# Tuning a minibinder against an Nmd3 N-terminal domain-containing protein

The target is an Nmd3 N-terminal domain-containing protein from Actinomycetota, possibly just one domain of it.

Target sequence: MKICPSCYAVNNGQKWDFDEKAREKLMKGNGWEKHLCPGCERVARGQVDGVVHLRGDFLDTHKEEAKNLIRSVAKKKLHKNIAARIYHIEEKNGEMVIETTDRVLAERLGKEFEKAFSGHLDIKWQHDSDFARVYWTRD

Starting minibinder: GPLEKALKILDSPEFSDKDEAWMRDKVKKRMEKLAAKSEEAKKIVLKLVEELKAHYKELRKKTDNPALIKNAAFVHYIVILDRIDKAEEELKKQ

Predicted structure:
């Protein structure tokens, strides 16, 4: 049994998940060890596998809806893949930039923005690497 | 009051990054809305805040890496919003 000291995810030998009751019970005993989960390992080493650029006049007037969508996508991916993290979010120069520890999360963010808000989506994959740049724009 | 004092943990430096303030503010609003429903709901919110506070106290003992601290905050906001949603559902069944 392992507990991530950074995010408190628990590993039962098969998968990492968030279970506050299991964590609390384990922490009172000594049948567990500290171990960074795969997501926190990626964060600790600065592993960015995707960058999402969100731009346009629509974004400027619908920021709450955009932020809710980012949260929803991040939550869903986190439950499916503990390694898929938002590493950094920045609003700069009229755009929102999201760095992720997982290429597929970055792609999903772009696809969900196109689905929810239309606009223009462009995904550029790095040749021979597990990295993507995602651009979504709507004026 | 006691709720306002407890919620001040979300104003500490590891939660104050402007790029993640929208997540913190969303969690604060949801906690305040839940706590206003009843004394039972207020106890649930105070427990959530105490758990968050205890976690970050322990995390700060183990690492100075700002990326890990910031990521832990972001993950916990997502998890806490889920727990708030579930608590609201359970209270409506009463």
């Amino acid at each position: 049994m392992k507990i991530c000291p950074s995010c408190y995810a628990v590993n039962n030998g098969q998968k990492w998940d968030f279970d506050e009751k299991a964590r609390e019970k384990l922490m009172k005993g000594n049948g567990w060890e500290k171990h960074l989960c795969p997501g926190c390992e990626r964060v600790a080493r600065g592993q960015v596998d995707g960058v999402v650029h969100l731009r346009g006049d629509f974004l400027d007037t619908h920021k709450e809806e955009a932020k809710n969508l980012i949260r929803s996508v991040a939550k869903k991916k986190l439950h499916k893949n503990i390694a898929a993290r938002i590493y950094h979010i920045e609003e700069k120069n009229g755009e929102m930039v999201i760095e992720t520890t997982d290429r597929v999360l970055a792609e999903r963010l772009g696809k969900e923005f196109e689905k929810a808000f239309s606009g223009h989506l462009d995904i550029k994959w790095q040749h021979d690497s597990d990295f993507a740049r995602v651009y979504w724009t709507r004026d | 009051g006691p709720l306002e004092k407890a919620l001040k943990i979300l104003d500490s430096p590891e939660f104050s990054d402007k790029d993640e303030a929208w997540m913190r503010d969303k969690v604060k609003k949801r906690m305040e809305k839940l706590a206003a429903k009843s004394e039972e709901a207020k106890k649930i919110v105070l427990k959530l805040v105490e758990e968050l506070k205890a976690h970050y106290k322990e995390l700060r003992k183990k690492t100075d890496n700002p990326a890990l601290i910031k990521n832990a905050a972001f993950v916990h906001y997502i998890v806490i919003l889920d727990r708030i949603d579930k608590a609201e559902e359970e209270l409506k069944k009463q």

Every structure and outcome below is a computed prediction, and none has been confirmed by experiment.

## Round 1: K26Q

K26, in the binder's second helix, rested against target R71, putting positive charges close together. Changing it to glutamine left predicted binding about the same, and the starting design remained the current lead.

Q26 hydrogen-bonded to target E64, but both it and binder M23 lost touch with target R71. Relief from repulsion may have been offset by the lost packing.

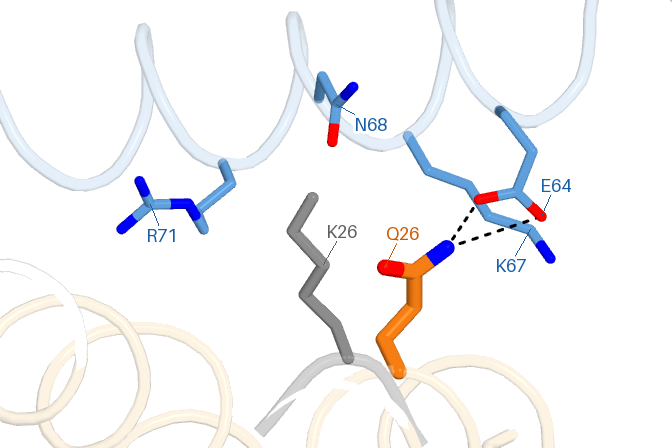
K26Q near target E64, K67, N68 and R71, with the old side chain in gray, the new one in orange and target residues in blue. Only one of the repeated predictions is pictured each time, with dashes for its possible hydrogen bonds; the description keeps to bonds found in a majority of the models.

## Round 2: W22V/L59R/F74S

Binder W22 in helix 2 lay against target K67 and I89, L59 in helix 3 met target S6, and F74 in helix 4 covered target I86 and I89. Replacing all three was predicted to destabilize the complex, and the changes were dropped.

V22 reached target R71, R59 only grazed target Y8, and S74 had no steady partner. Binder H55 also let go of target S6 and C7. Stripping the aromatic rings from the target's isoleucine patch plausibly cost hydrophobic burial, though no single change can be blamed.

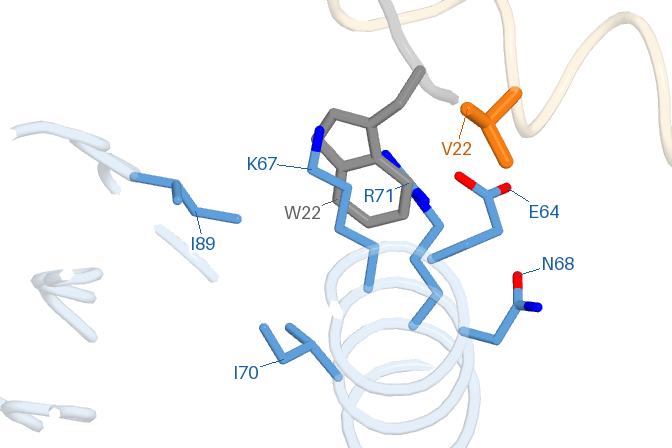
W22V beside target E64, K67, N68, I70, R71 and I89.

## Round 3: R83Q

R83, in binder helix 4, leaned on target E20 and formed a salt bridge with it. Glutamine here made no real difference to predicted binding and was not kept.

Q83 hardly reached target E20, and binder L81 came away from target R71. The salt bridge apparently contributed little, as is common for charge pairs that water can compete with.

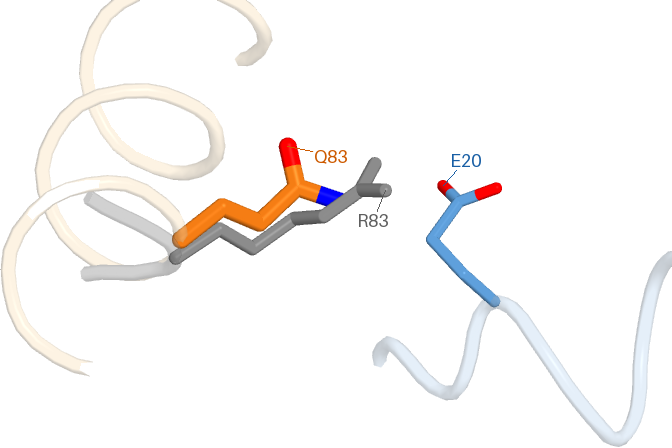
R83Q and target E20.

## Round 4: H55Q

From helix 3, binder H55 hydrogen-bonded to the backbone of target S6 and sat against target C7 and Y8. The glutamine variant was predicted to bind about as tightly as the current lead, which stayed in place.

Q55 retained only target Y8. However, binder H76 took over the bond to target S6, while binder N71 gained one to the backbone of target I86. These substitutes may have covered the loss.

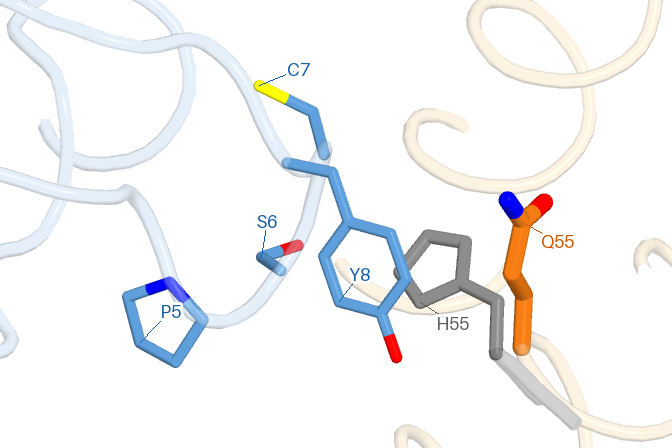
H55Q next to target P5, S6, C7 and Y8.

## Round 5: H55M

The same histidine, with its contacts to target S6, C7 and Y8, was next changed to methionine. This was predicted to improve binding, and H55M became the current lead.

M55 lay against target Y8. Binder H76 and N71 made the same backbone bonds as in round 4, and H76 now also nestled against target C7. Since glutamine produced those bonds without a gain, the advantage probably came from packing: methionine's flexible, nonpolar chain suits a tyrosine ring.

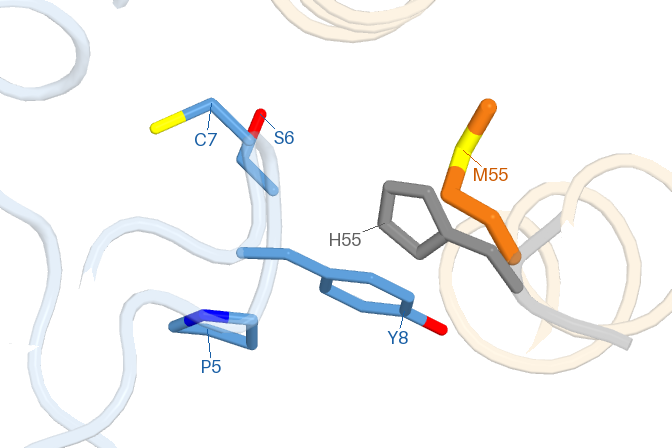
H55M alongside target P5, S6, C7 and Y8.

## Round 6: A54V

Next door in helix 3, binder A54 only brushed target Y8. With valine, the design was predicted to bind more tightly, so A54V joined H55M in the current lead.

V54 still only skimmed that tyrosine, and the contacts do not explain the gain. The extra bulk might have helped support the neighboring side chains.

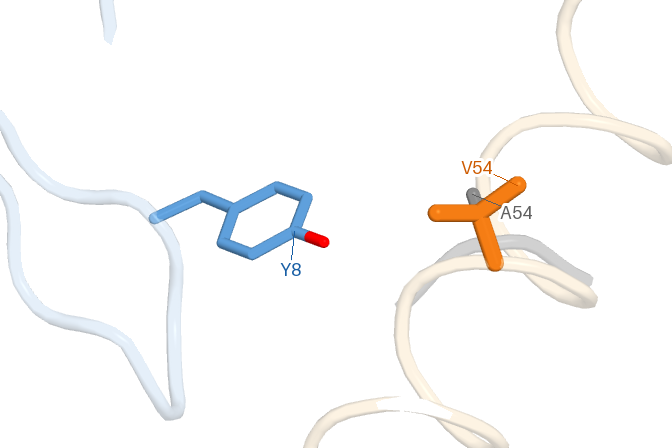
A54V with target Y8.

## Round 7: K26Q

In the current lead, binder K26 now hydrogen-bonded to target N68. Changing it to glutamine on this background was predicted to impair binding, and lysine stayed.

Q26 made only glancing contact with target N68, and a new salt bridge from binder D85 to target K75 did not rescue the design. The contrast with round 1 suggests that lysine mattered more once it had a hydrogen-bond partner. A change that is neutral in one design need not be neutral in its descendants.

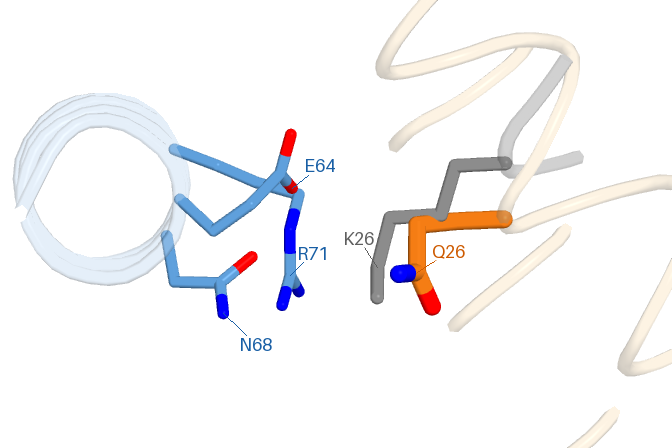
K26Q among target E64, N68 and R71.

## Round 8: E51T

E51, in binder helix 3, formed a salt bridge with target R23 while sitting near the like charge of target E24. Threonine was predicted to destabilize the complex severely and was discarded.

T51 hydrogen-bonded to target E20, and binder H76 shifted its backbone bond from target S6 to C7. Removing a repulsion might look attractive, but the shorter, neutral residue also gave up the salt bridge. Threonine's poor fit in helices may have added to the cost.

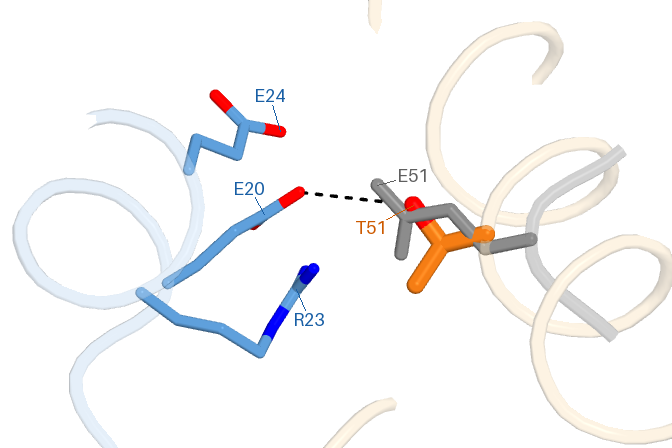
E51T facing target E20, R23 and E24.

## Round 9: D82W

Binder D82, in helix 4, touched target K75 and paired with its charge. Swapping in tryptophan left the predicted stability of the complex essentially unchanged, so the current lead stood.

W82 spread across target F18, K75, L78 and H79, and binder D85 picked up the salt bridge. Meanwhile, binder N65 and N71 lost their bonds to the backbone of target A44 and I86, respectively. The ring seems to have bought local packing at the expense of fit further along the interface.

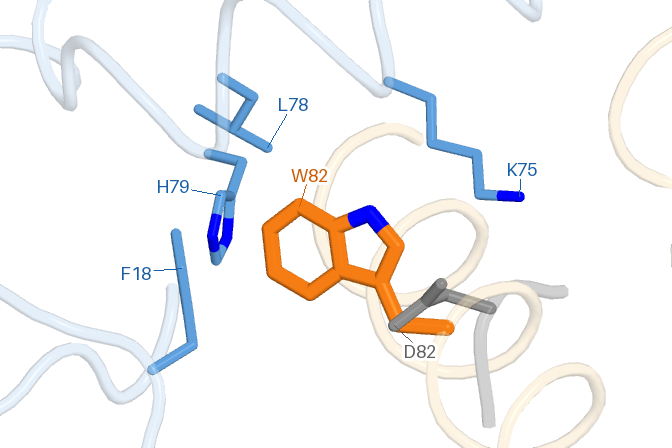
D82W amid target F18, K75, L78 and H79.

## Round 10: L68F

Near the start of helix 4, binder L68 rested on target C40. The phenylalanine version was predicted to bind more weakly and was set aside.

F68 touched more of the target, reaching S6, L36, C40 and A44, but binder N65 lost its bond to the backbone of target A44. The rigid ring may have been an awkward shape for this spot, despite its wider reach.

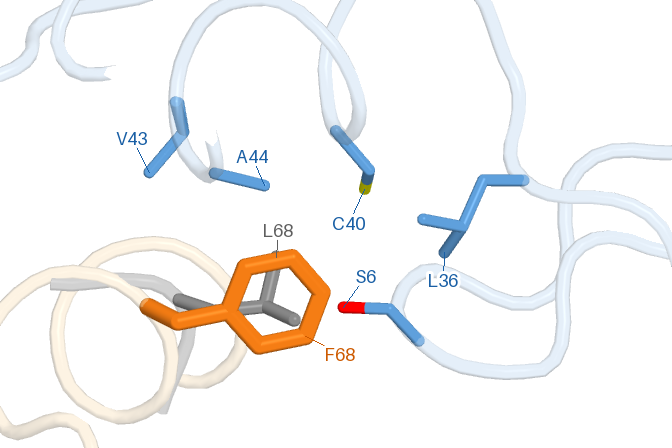
L68F against target S6, L36, C40, V43 and A44.

## Round 11: F74I

Binder F74 covered target I86 and I89 from helix 4. Isoleucine in its place was predicted to stabilize the complex, and F74I was added to the current lead.

I74 had no steady target contact of its own. Instead, binder W22 left target K67, settled onto target I86 and gained a hydrogen bond from its backbone to target R71. The smaller residue probably made room for the tryptophan, outweighing a lost salt bridge between binder K47 and target E24. Round 2 had also shrunk position 74, but removed the tryptophan too.

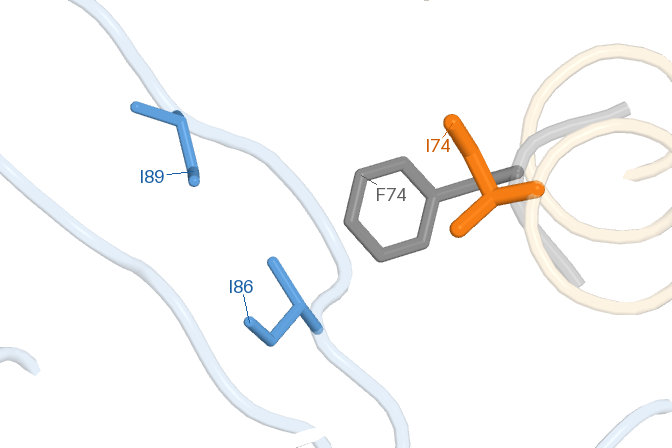
F74I by target I86 and I89.

## Round 12: R83Y

Binder R83 still made its salt bridge with target E20. Tyrosine here was predicted to impair binding sharply, and arginine was retained.

Y83 lay against target E20 and hydrogen-bonded to its backbone. Further away, binder W22 slipped back to target K67, losing target I70 and R71. Because glutamine was tolerated in round 3, albeit in an earlier design, lost charge alone is an unlikely explanation. The bulky ring may have nudged the binder out of its favored position.

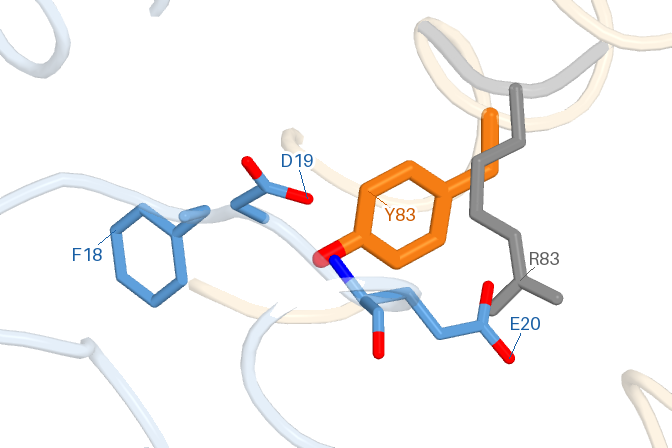
R83Y near target F18, D19 and E20.

## Round 13: E20P/E51T/A67P

The binder's own E20, in helix 2, had no steady target contact. Its E51 now sat near the like charge of target E20, and its A67, in helix 4, touched target Y87. The triple variant was predicted to bind far more weakly and went no further.

P20 remained out of contact, T51 hydrogen-bonded to target E20, and P67 still met target Y87. Binder W22 lost target I70 and I86 and its bond to target R71. Proline lacks the backbone hydrogen that helices rely on, so either proline could have distorted the binder, but E51T had also been costly alone.

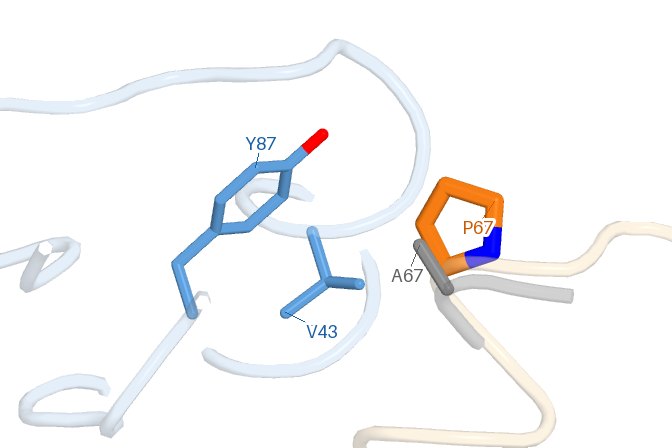
A67P with target V43 and Y87.

## Round 14: L68M

Binder L68, still resting on target C40, was changed to methionine. The complex was predicted to be less stable, so leucine remained.

M68 moved off target C40 and onto V43 and A44. With both a ring and an unbranched chain faring worse, leucine's compact, branched shape looked like the better match for this site.

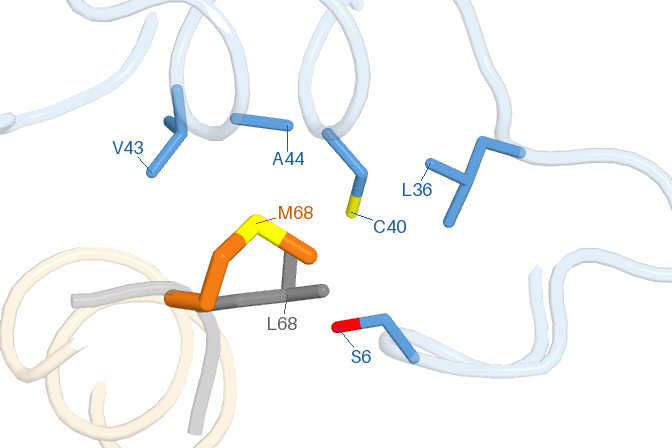
L68M beside target S6, L36, C40, V43 and A44.

## Round 15: K26Q/E51T/V79L

Binder K26 lay along target R71, E51 was close to target E20, and V79 in helix 4 met target F18. Together, these changes were predicted to destabilize the complex greatly, and none was kept.

Q26 hydrogen-bonded to target E64 and N68, T51 scarcely reached target E20, and L79 stayed on target F18. Once more, binder W22 lost target I70 and R71, while binder R30 came near the like charge of target R71. K26Q and E51T had each been unfavorable alone, so the result says little about V79L.

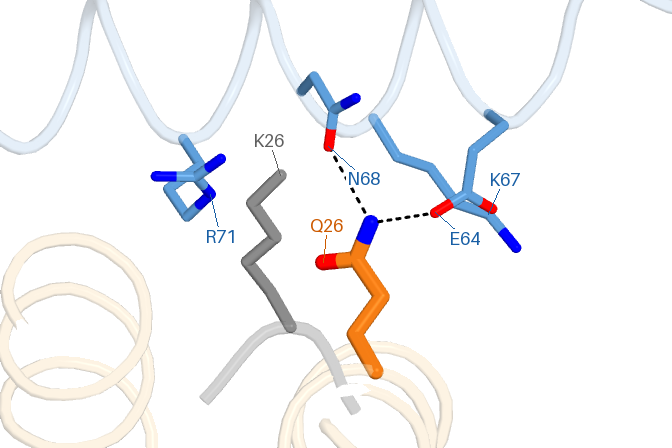
K26Q close to target E64, K67, N68 and R71.

## Round 16: A67P

Binder A67, which touched target Y87, was now changed to proline by itself. This was predicted to impair binding, leaving the current lead as it was.

P67 kept the same partner, so the contacts offer no explanation. Proline may have strained the beginning of helix 4. The loss was smaller than in round 13, suggesting that the other changes there had added to it.

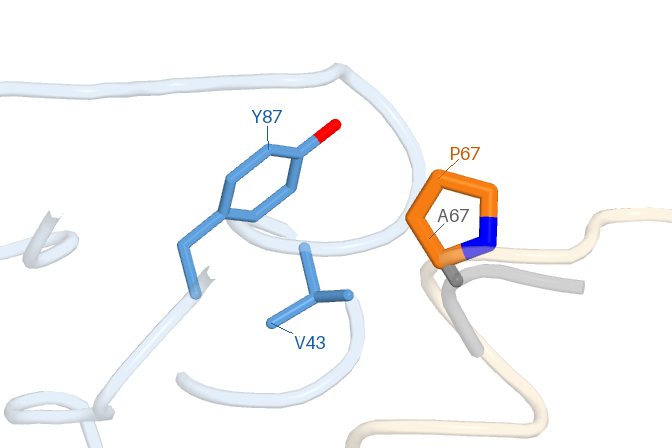
A67P next to target V43 and Y87.

## Round 17: L52Y/D85E/K92R

Binder L52 in helix 3 and K92 in helix 4 had no steady target contacts, while D85 in helix 4 formed a salt bridge with target K75. The combination was predicted to improve binding and became the current lead.

E85 preserved the salt bridge, and neither Y52 nor R92 engaged the target consistently. Glutamate's longer reach and greater preference for helices could have helped, but the contacts reveal no cause, and the credit cannot be divided.

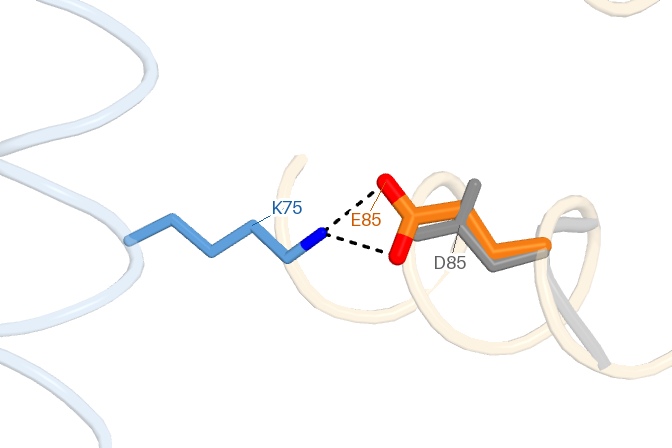
D85E and target K75.

## What this target wants from a binder

The best design carried L52Y/A54V/H55M/F74I/D85E/K92R. It was predicted to bind far more tightly than the starting design, with a confidently modelled interface.

Final minibinder: GPLEKALKILDSPEFSDKDEAWMRDKVKKRMEKLAAKSEEAKKIVLKLVEEYKVMYKELRKKTDNPALIKNAAIVHYIVILDRIEKAEEELRKQ

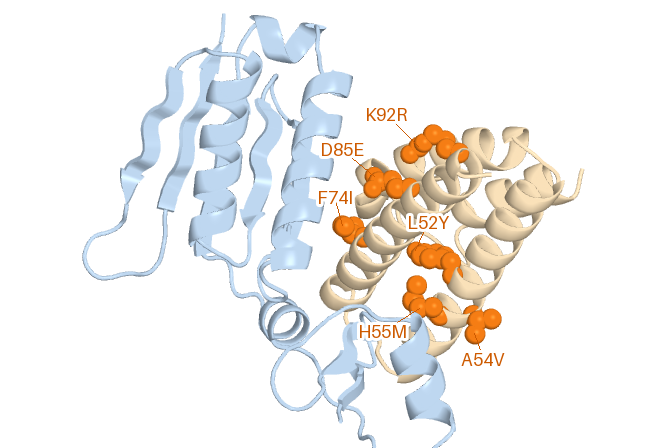
The final complex, with the target in pale blue, the binder in pale orange and side chains that differ from the start as orange spheres.

The predictions favor a large aromatic residue at binder position 22, seated against target I70, R71, I86 and I89, with isoleucine at 74 apparently leaving it room. They also favor methionine at 55 against target Y8, valine beside it at 54, leucine at 68 on target C40, and alanine at 67 against target Y87. Binder V75, I78 and V79 supplied further nonpolar packing around target F18 and L78, though none was tested alone.

Among polar contacts, the modelled interface used binder K26 for target N68, K70 for target Y87 and H88, N71 for target R85 and I86, and H76 for the backbone of target S6. Acidic residues at binder 82 and 85 paired with target K75, although 82 also tolerated tryptophan.

The predictions argue against threonine at binder 51, where glutamate fared much better despite nearby negative charges. They also disfavor proline at 67, phenylalanine or methionine at 68, tyrosine at 83, and glutamine at 26 in the improved designs. Above all, they favor preserving the overall fit, since several changes gained local contacts yet fared much worse as binder W22 slipped from its place.